Binder design against a DUF551 domain-containing protein from Haemophilus

Target sequence: MSENNGWIKYDSCPPSEDGFFIAYCPEYDIPVNVAFYCADLCGFTEFTDDEVTHWQPLPQPPEE

Starting nanobody (VHH), numbered sequentially along the chain: QVQLQESGGGLVQPGGSLRLSCAASGTSVSLYNFGWYRQAPGKERELVASIASNGLIKYAESVEGRFTISRDNVKNTLYLQMNSLKPEDTAMYYCRDFMTNSWGQGTQVTVSS

Predicted complex (target, then binder):
């Protein structure tokens, strides 16, 4: 979905499983981060929940 | 190859303390995200503490205020200081490197009178 450049609102629709995702953390100088979501924590290991506003899946690998 | 080796478990009375260690090789406790998990008999494995590469620490509510996760970058070792231990803390404890999804073999903690 290109309507929000692929961003998904974190508080209403967090990731459903463990994995690496792109997290948007607007209070940081570099707000776009690859981070690990841990379902057991219900959160990213690198950020508190209030620091993350959006997330999206990692892009697919480049085509050959 | 990533290898993780837990140690420091044992038998302890309620209210006692233990410090667990996780010696890491083939990975870096300072560069990657690590956590301590536990699994009691008949239960699912659960996260008790995590420390991210940026230093952010998180705890499960059941252990907050009693357990402290830390790391020693020189020894490449992750620690879990467990104070005020309760019988419900009895479990096999594992460390995990989230980046490589690597686990140690575990160390048993038993809290009983």
């Amino acid at each position: 979905m290109s309507e929000n450049n692929g961003w998904i609102k974190y508080d209403s629709c967090p990731p459903s499983e463990d994995g690496f995702f792109i997290a948007y953390c607007p209070e940081y100088d570099i707000p776009v981060n690859v981070a690990f979501y841990c379902a057991d924590l219900c959160g990213f290991t690198e950020f508190t929940d209030d620091e993350v506003t959006h997330w999206q899946p990692l892009p697919q690998p480049p085509e050959e | 190859q990533v290898q993780l080796q837990e140690s420091g478990g044992g038998l302890v009375q309620p209210g006692g303390s233990l410090r667990l260690s996780c010696a890491a090789s083939g990975t870096s406790v300072s560069l990657y995200n690590f956590g301590w998990y536990r699994q009691a008999p008949g239960k699912e494995r659960e996260l008790v503490a995590s420390i991210a590469s940026n230093g952010l620490i998180k705890y499960a509510e059941s252990v907050e205020g009693r357990f402290t996760i830390s790391r020693d970058n020189v020894k490449n070792t992750l620690y879990l200081q467990m104070n005020s231990l309760k019988p419900e803390d009895t479990a096999m404890y594992y460390c995990r490197d989230f980046m490589t999804n690597s686990w140690g073999q575990g160390t048993q903690v038993t809290v009983s009178s």

All structures and binding effects here are computed predictions, and none has been tested experimentally.

Is S50R predicted to give a stronger binder, a weaker binder or no change?

Result: Weaker. The binder's Ser50, in CDR2, only grazes the target's Leu41 and Thr45. With arginine there, the model finds no reliable placement, perhaps because a long, charged side chain crowds the spot. The starting design remains the incumbent, the best so far.

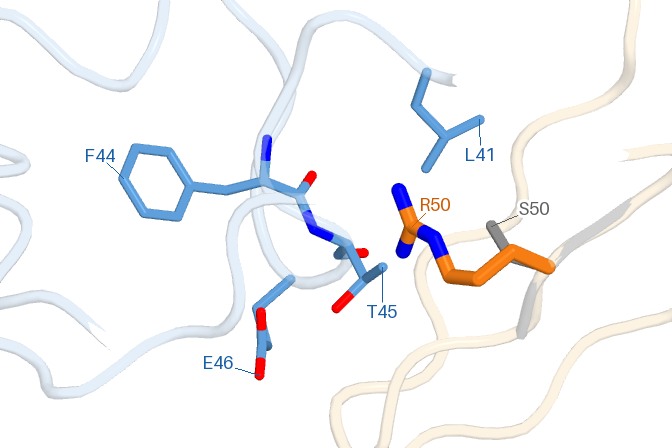
S50R laid onto the earlier pose, with the old side chain gray, the new one orange and target Leu41, Phe44, Thr45 and Glu46 blue. Dashes in these pictures mark polar contacts in a single prediction; the text follows the consensus of the predictions, so the two can differ.

What is the expected binding outcome of N33Y/L56F relative to the incumbent?

Result: Likely impaired. The binder's Asn33, in CDR1, hydrogen-bonds to target Glu46, while its Leu56, in CDR2, rests against target Glu46, Phe47 and Thr48. The mutant's position is uncertain, and either bulky ring could be responsible.

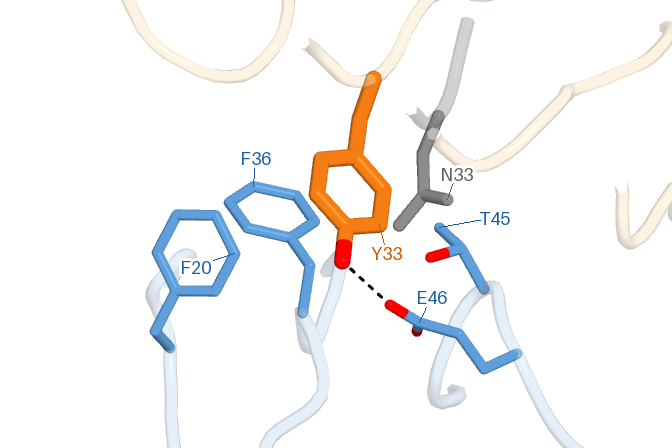
N33Y beside target Phe20, Phe36, Thr45 and Glu46.

Does K58E/R96I strengthen, weaken or preserve predicted binding?

Result: It weakens it. Lys58 in CDR2 lies against target Leu41 and hydrogen-bonds to the backbone of target Phe44 and Phe47. Arg96 in CDR3 forms a salt bridge with target Asp18. The mutant has no dependable pose. Losing positive charge against an acidic target plausibly hurts, though the two effects cannot be separated.

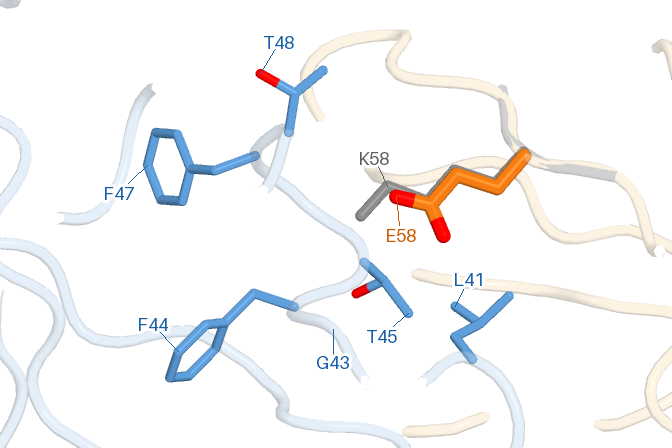
K58E laid onto the earlier pose, near target Leu41, Phe44 and Phe47.

Should N33G/S50G bind more strongly, more weakly or about the same?

Result: More weakly, by prediction, with no trustworthy placement. Glycines remove both the side chain that bonds to target Glu46 and the one that brushes target Leu41. They also loosen the backbone, and any of these changes could matter.

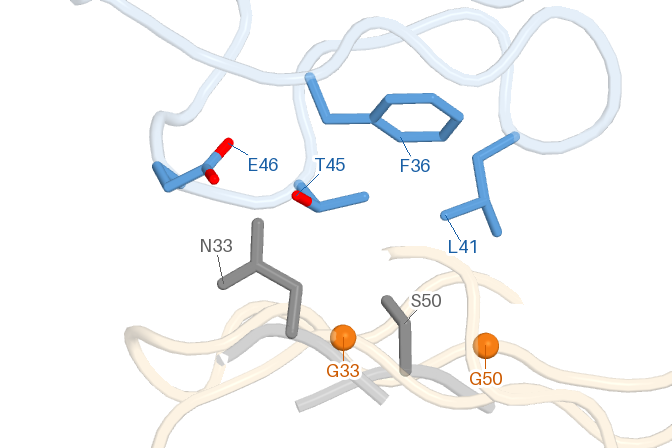
N33G/S50G with target Phe36, Leu41, Thr45 and Glu46.

How is M99L expected to compare with the incumbent?

Result: Binding is likely improved. In CDR3, Met99 hardly reaches target Phe20, whereas leucine settles against the ring. Its branched, less flexible side chain may fit the aromatic surface better. The binder's framework Tyr37 also gains a hydrogen bond to target Asp40. This mutant becomes the incumbent.

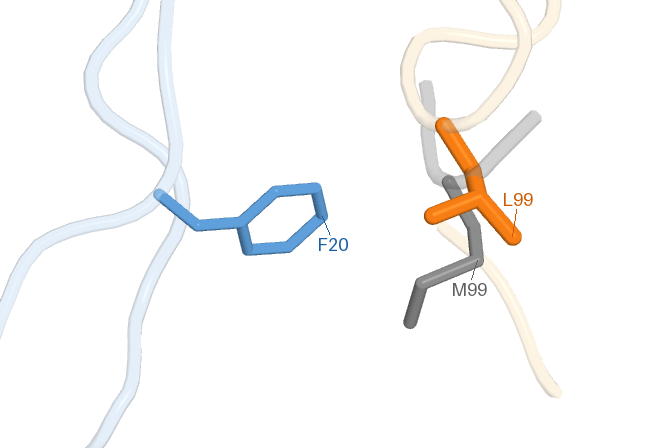
M99L next to target Phe20.

What is the best estimate of the effect of N33S/F98V on binding?

Result: It greatly weakens it, by this estimate. The incumbent's Asn33 hydrogen-bonds to target Thr45 and Glu46, and its Phe98, in CDR3, covers target Phe36, Cys38 and Thr45. The mutant cannot be placed reliably. Both replacements are smaller, so lost polar reach, lost hydrophobic coverage or both may explain it.

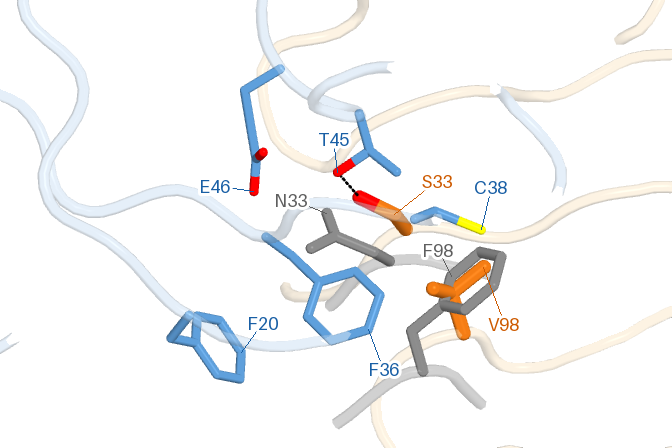
N33S/F98V with target Phe20, Phe36, Cys38, Thr45 and Glu46.

Where does N54V fall: stronger binder, weaker binder or no change?

Result: A much weaker binder is predicted. Asn54 in CDR2 leans on target Glu46 and hydrogen-bonds to its backbone. Valine has no polar group to do this, which may be why the modelled complex becomes uncertain.

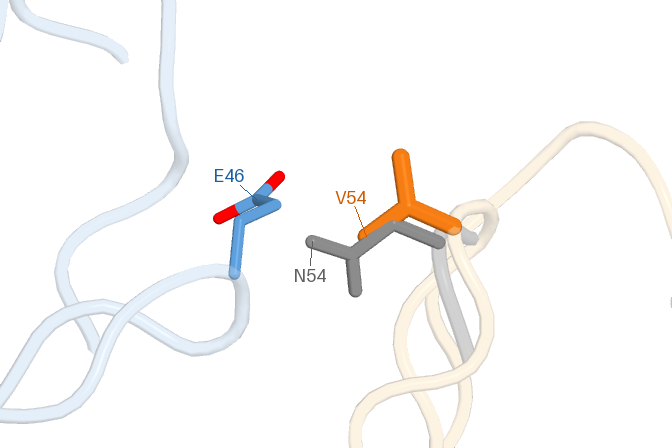
N54V beside target Glu46.

Relative to the incumbent, what binding outcome is expected for S50T?

Result: Likely much improved. Threonine keeps the hydroxyl and adds a methyl group, turning a glancing contact with target Leu41 into close packing. A small addition apparently fills a space that arginine could not use. Although the binder's Phe98 loses its contact with target Thr45, the new incumbent carries S50T along with M99L.

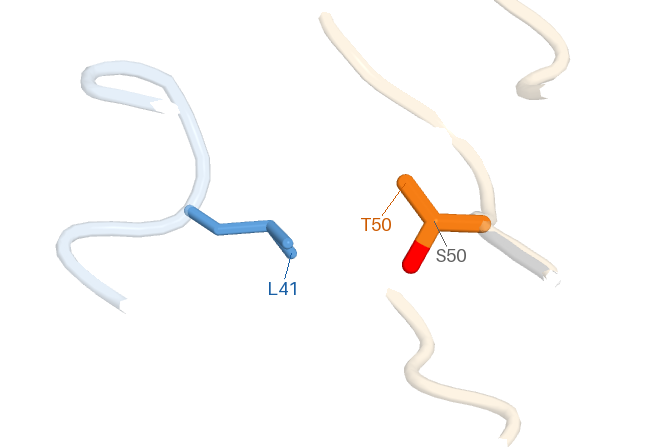
S50T next to target Leu41.

Would F98E strengthen, weaken or preserve binding?

Result: It weakens it sharply, by this estimate, and leaves the pose unresolved. The binder's Phe98 sits on target Phe36 and Cys38. Glutamate trades that ring for a charge, probably a poor partner for a nonpolar patch.

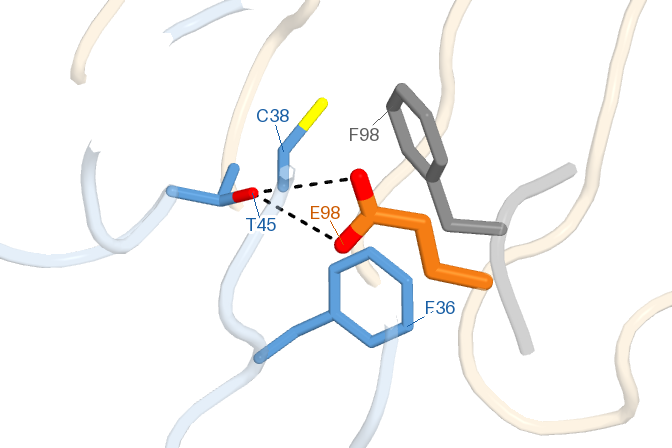
F98E near target Phe36, Cys38 and Thr45.

Is L99F predicted to make the binder stronger, weaker or no different?

Result: Weaker. Both leucine and phenylalanine lie against target Phe20, so the contacts do not explain the difference. Since leucine also outperforms methionine, shape seems to matter beyond hydrophobicity.

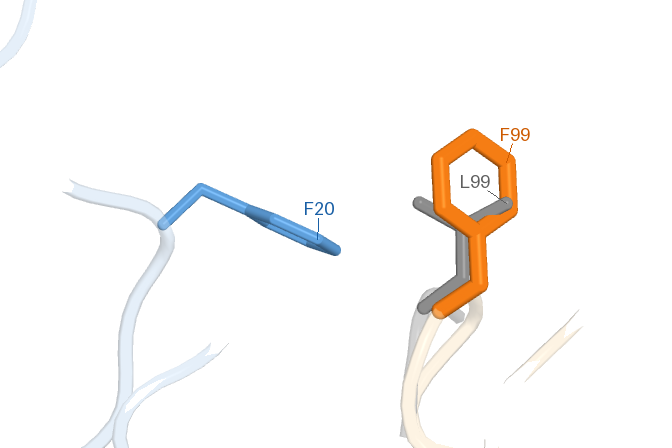
L99F beside target Phe20.

How should K58V bind compared with the incumbent?

Result: Binding is likely impaired. Valine keeps the contact with target Leu41 but loses lysine's hydrogen bonds to the backbone of target Phe44 and Phe47. This suggests that the amino group contributes something packing alone cannot supply.

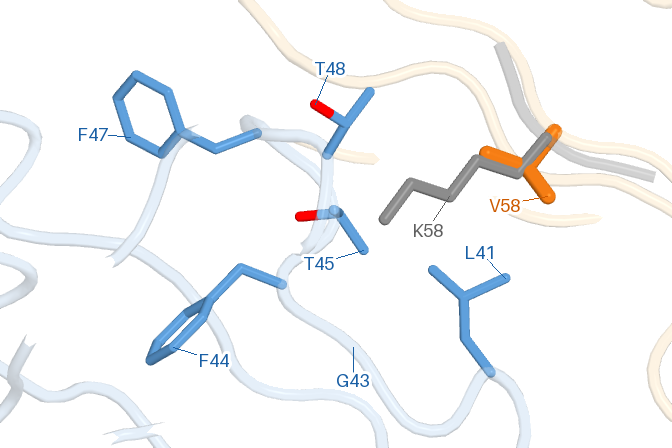
K58V with target Leu41, Phe44 and Phe47.

What does N54Y do to estimated binding?

Result: It weakens it greatly, and no convincing pose emerges. Tyrosine can form hydrogen bonds, but its hydroxyl lies much farther out than asparagine's amide. Taken with valine, it suggests that the backbone of target Glu46 calls for a short polar partner.

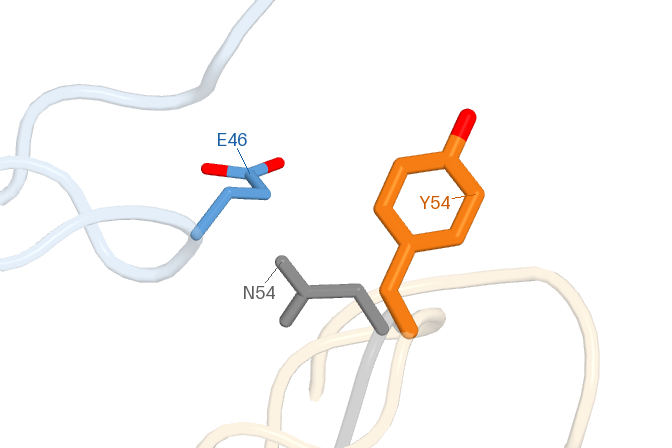
N54Y next to target Glu46.

Does K58F count as a stronger binder, a weaker binder or no change?

Result: Far weaker, in the model. The ring contacts target Leu41 and Thr45, but the hydrogen bonds to the target's backbone are gone. The added nonpolar contact apparently fails to compensate.

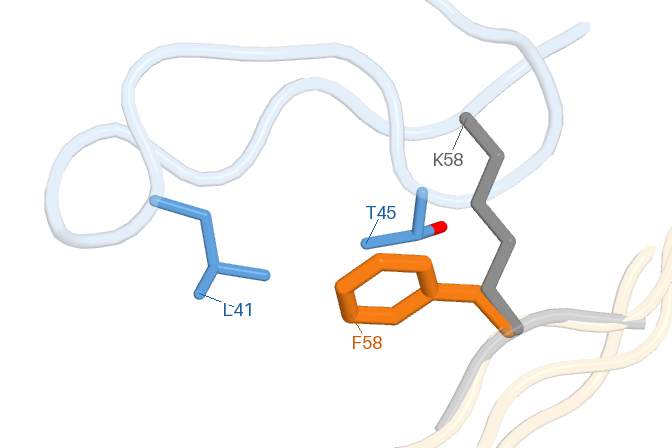
K58F, with the old binder laid onto the new pose, near target Leu41 and Thr45.

What is expected of K58L relative to the incumbent?

Result: Binding is likely severely impaired, and the placement is uncertain. Like valine and phenylalanine, leucine lacks an amino group for the backbone of target Phe44 and Phe47. That shared loss fits all three outcomes, though it does not explain why valine costs less.

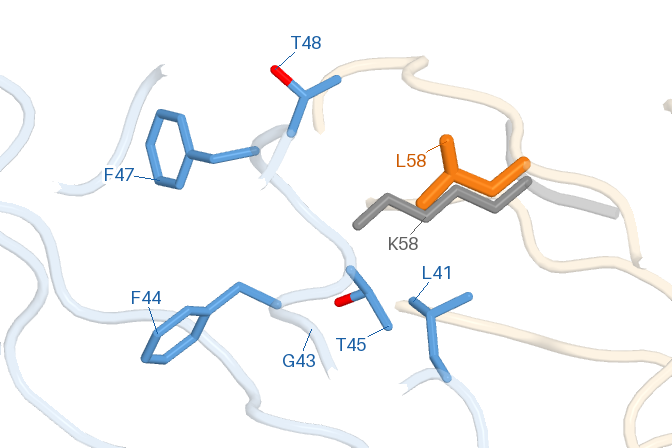
K58L with target Leu41, Phe44 and Phe47.

Is N33A estimated to strengthen, weaken or preserve binding?

Result: It weakens it, by this estimate. Asparagine's hydrogen bonds to target Thr45 and Glu46 give way to faint contacts with the same residues. Alanine seems too small to offer anything in exchange.

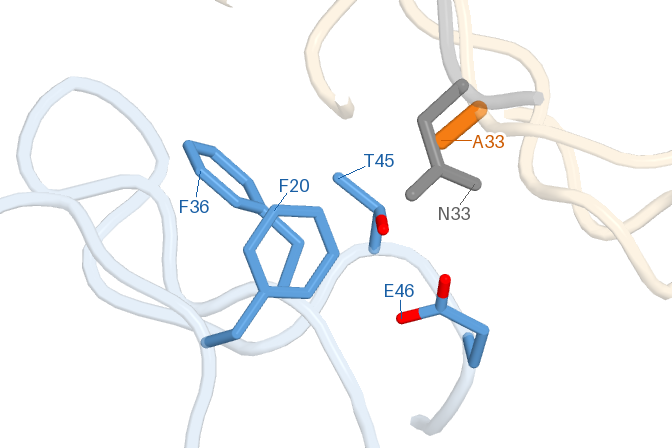
N33A near target Phe20, Phe36, Thr45 and Glu46.

Would N33P/S53P give a stronger binder, a weaker binder or no change?

Result: A stronger binder is predicted. Pro33 gives up the hydrogen bonds but nestles against target Phe20, Phe36 and Thr45. In CDR2, Pro53 presses against target Glu46, which serine only skimmed. Unlike alanine, proline at 33 may repay the lost bonds with nonpolar contact, and both prolines may stiffen their loops. Neither can be credited alone, and both join the incumbent.

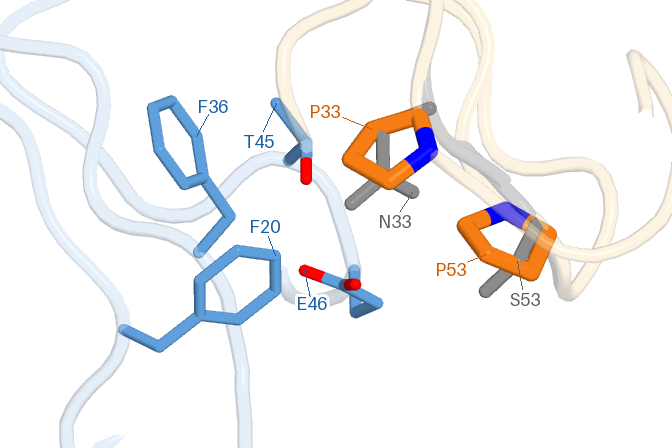
N33P/S53P with target Phe20, Phe36, Thr45 and Glu46.

What binding outcome is expected for T50S/P53S against the incumbent?

Result: Likely impaired. Returning to serine reduces the packing of binder position 50 on target Leu41, and of position 53 on target Glu46, to light touches. This agrees with the earlier gain from S50T, but does not isolate the contribution of Pro53. The incumbent stays.

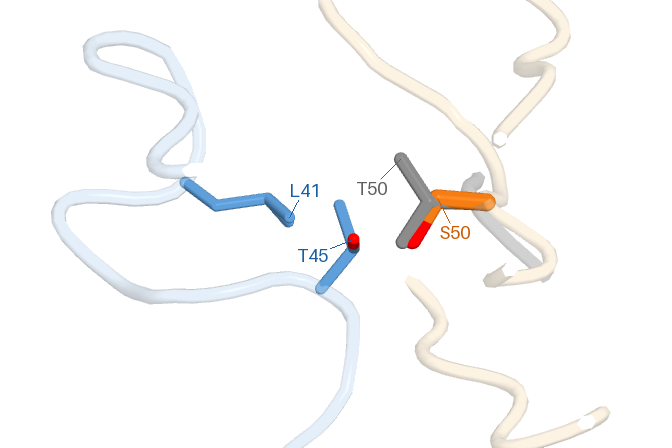
T50S near target Leu41 and Thr45.

The best design overall carries N33P/S50T/S53P/M99L. It is predicted to bind far better than the start, with moderate confidence in the modelled interface.

Final sequence: QVQLQESGGGLVQPGGSLRLSCAASGTSVSLYPFGWYRQAPGKERELVATIAPNGLIKYAESVEGRFTISRDNVKNTLYLQMNSLKPEDTAMYYCRDFLTNSWGQGTQVTVSS

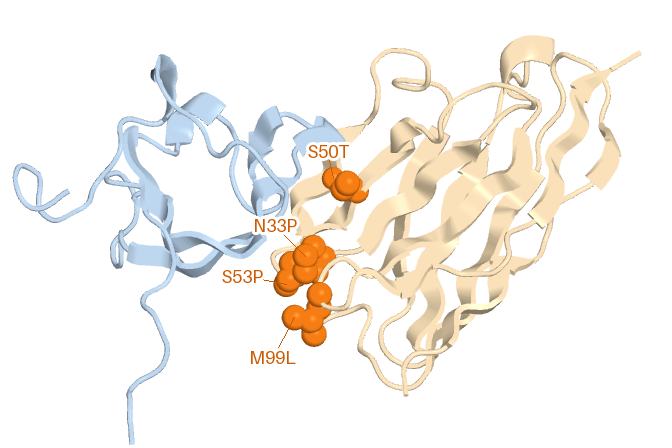
The whole final complex, with the target pale blue, the binder pale orange and the side chains that differ from the start as orange spheres.

The predictions favor close-fitting side chains over the target's nonpolar surface: binder Leu99 on Phe20, Phe98 on Phe36 and Cys38, and Thr50 on Leu41. They also favor the proline pair, with binder Pro33 against Phe20, Phe36 and Thr45, and Pro53 against Glu46.

Around this packing, they favor keeping the binder's short amide at Asn54 and long amine at Lys58, which hydrogen-bond to the target's backbone at Glu46 and at Phe44 and Phe47, respectively. Binder Arg96 pairs with target Asp18, and binder Leu56 rests on target Glu46 and Phe47, though neither was varied alone. The binder's Tyr37, Leu47 and Ala52 add contacts whose importance is untested.

The predictions argue against nonpolar or aromatic replacements at binder positions 54 and 58, a negative charge at 98, arginine at 50, alanine at 33 and phenylalanine at 99. Added packing appears to help when it fits the space and leaves the hydrogen bonds to the target's backbone intact.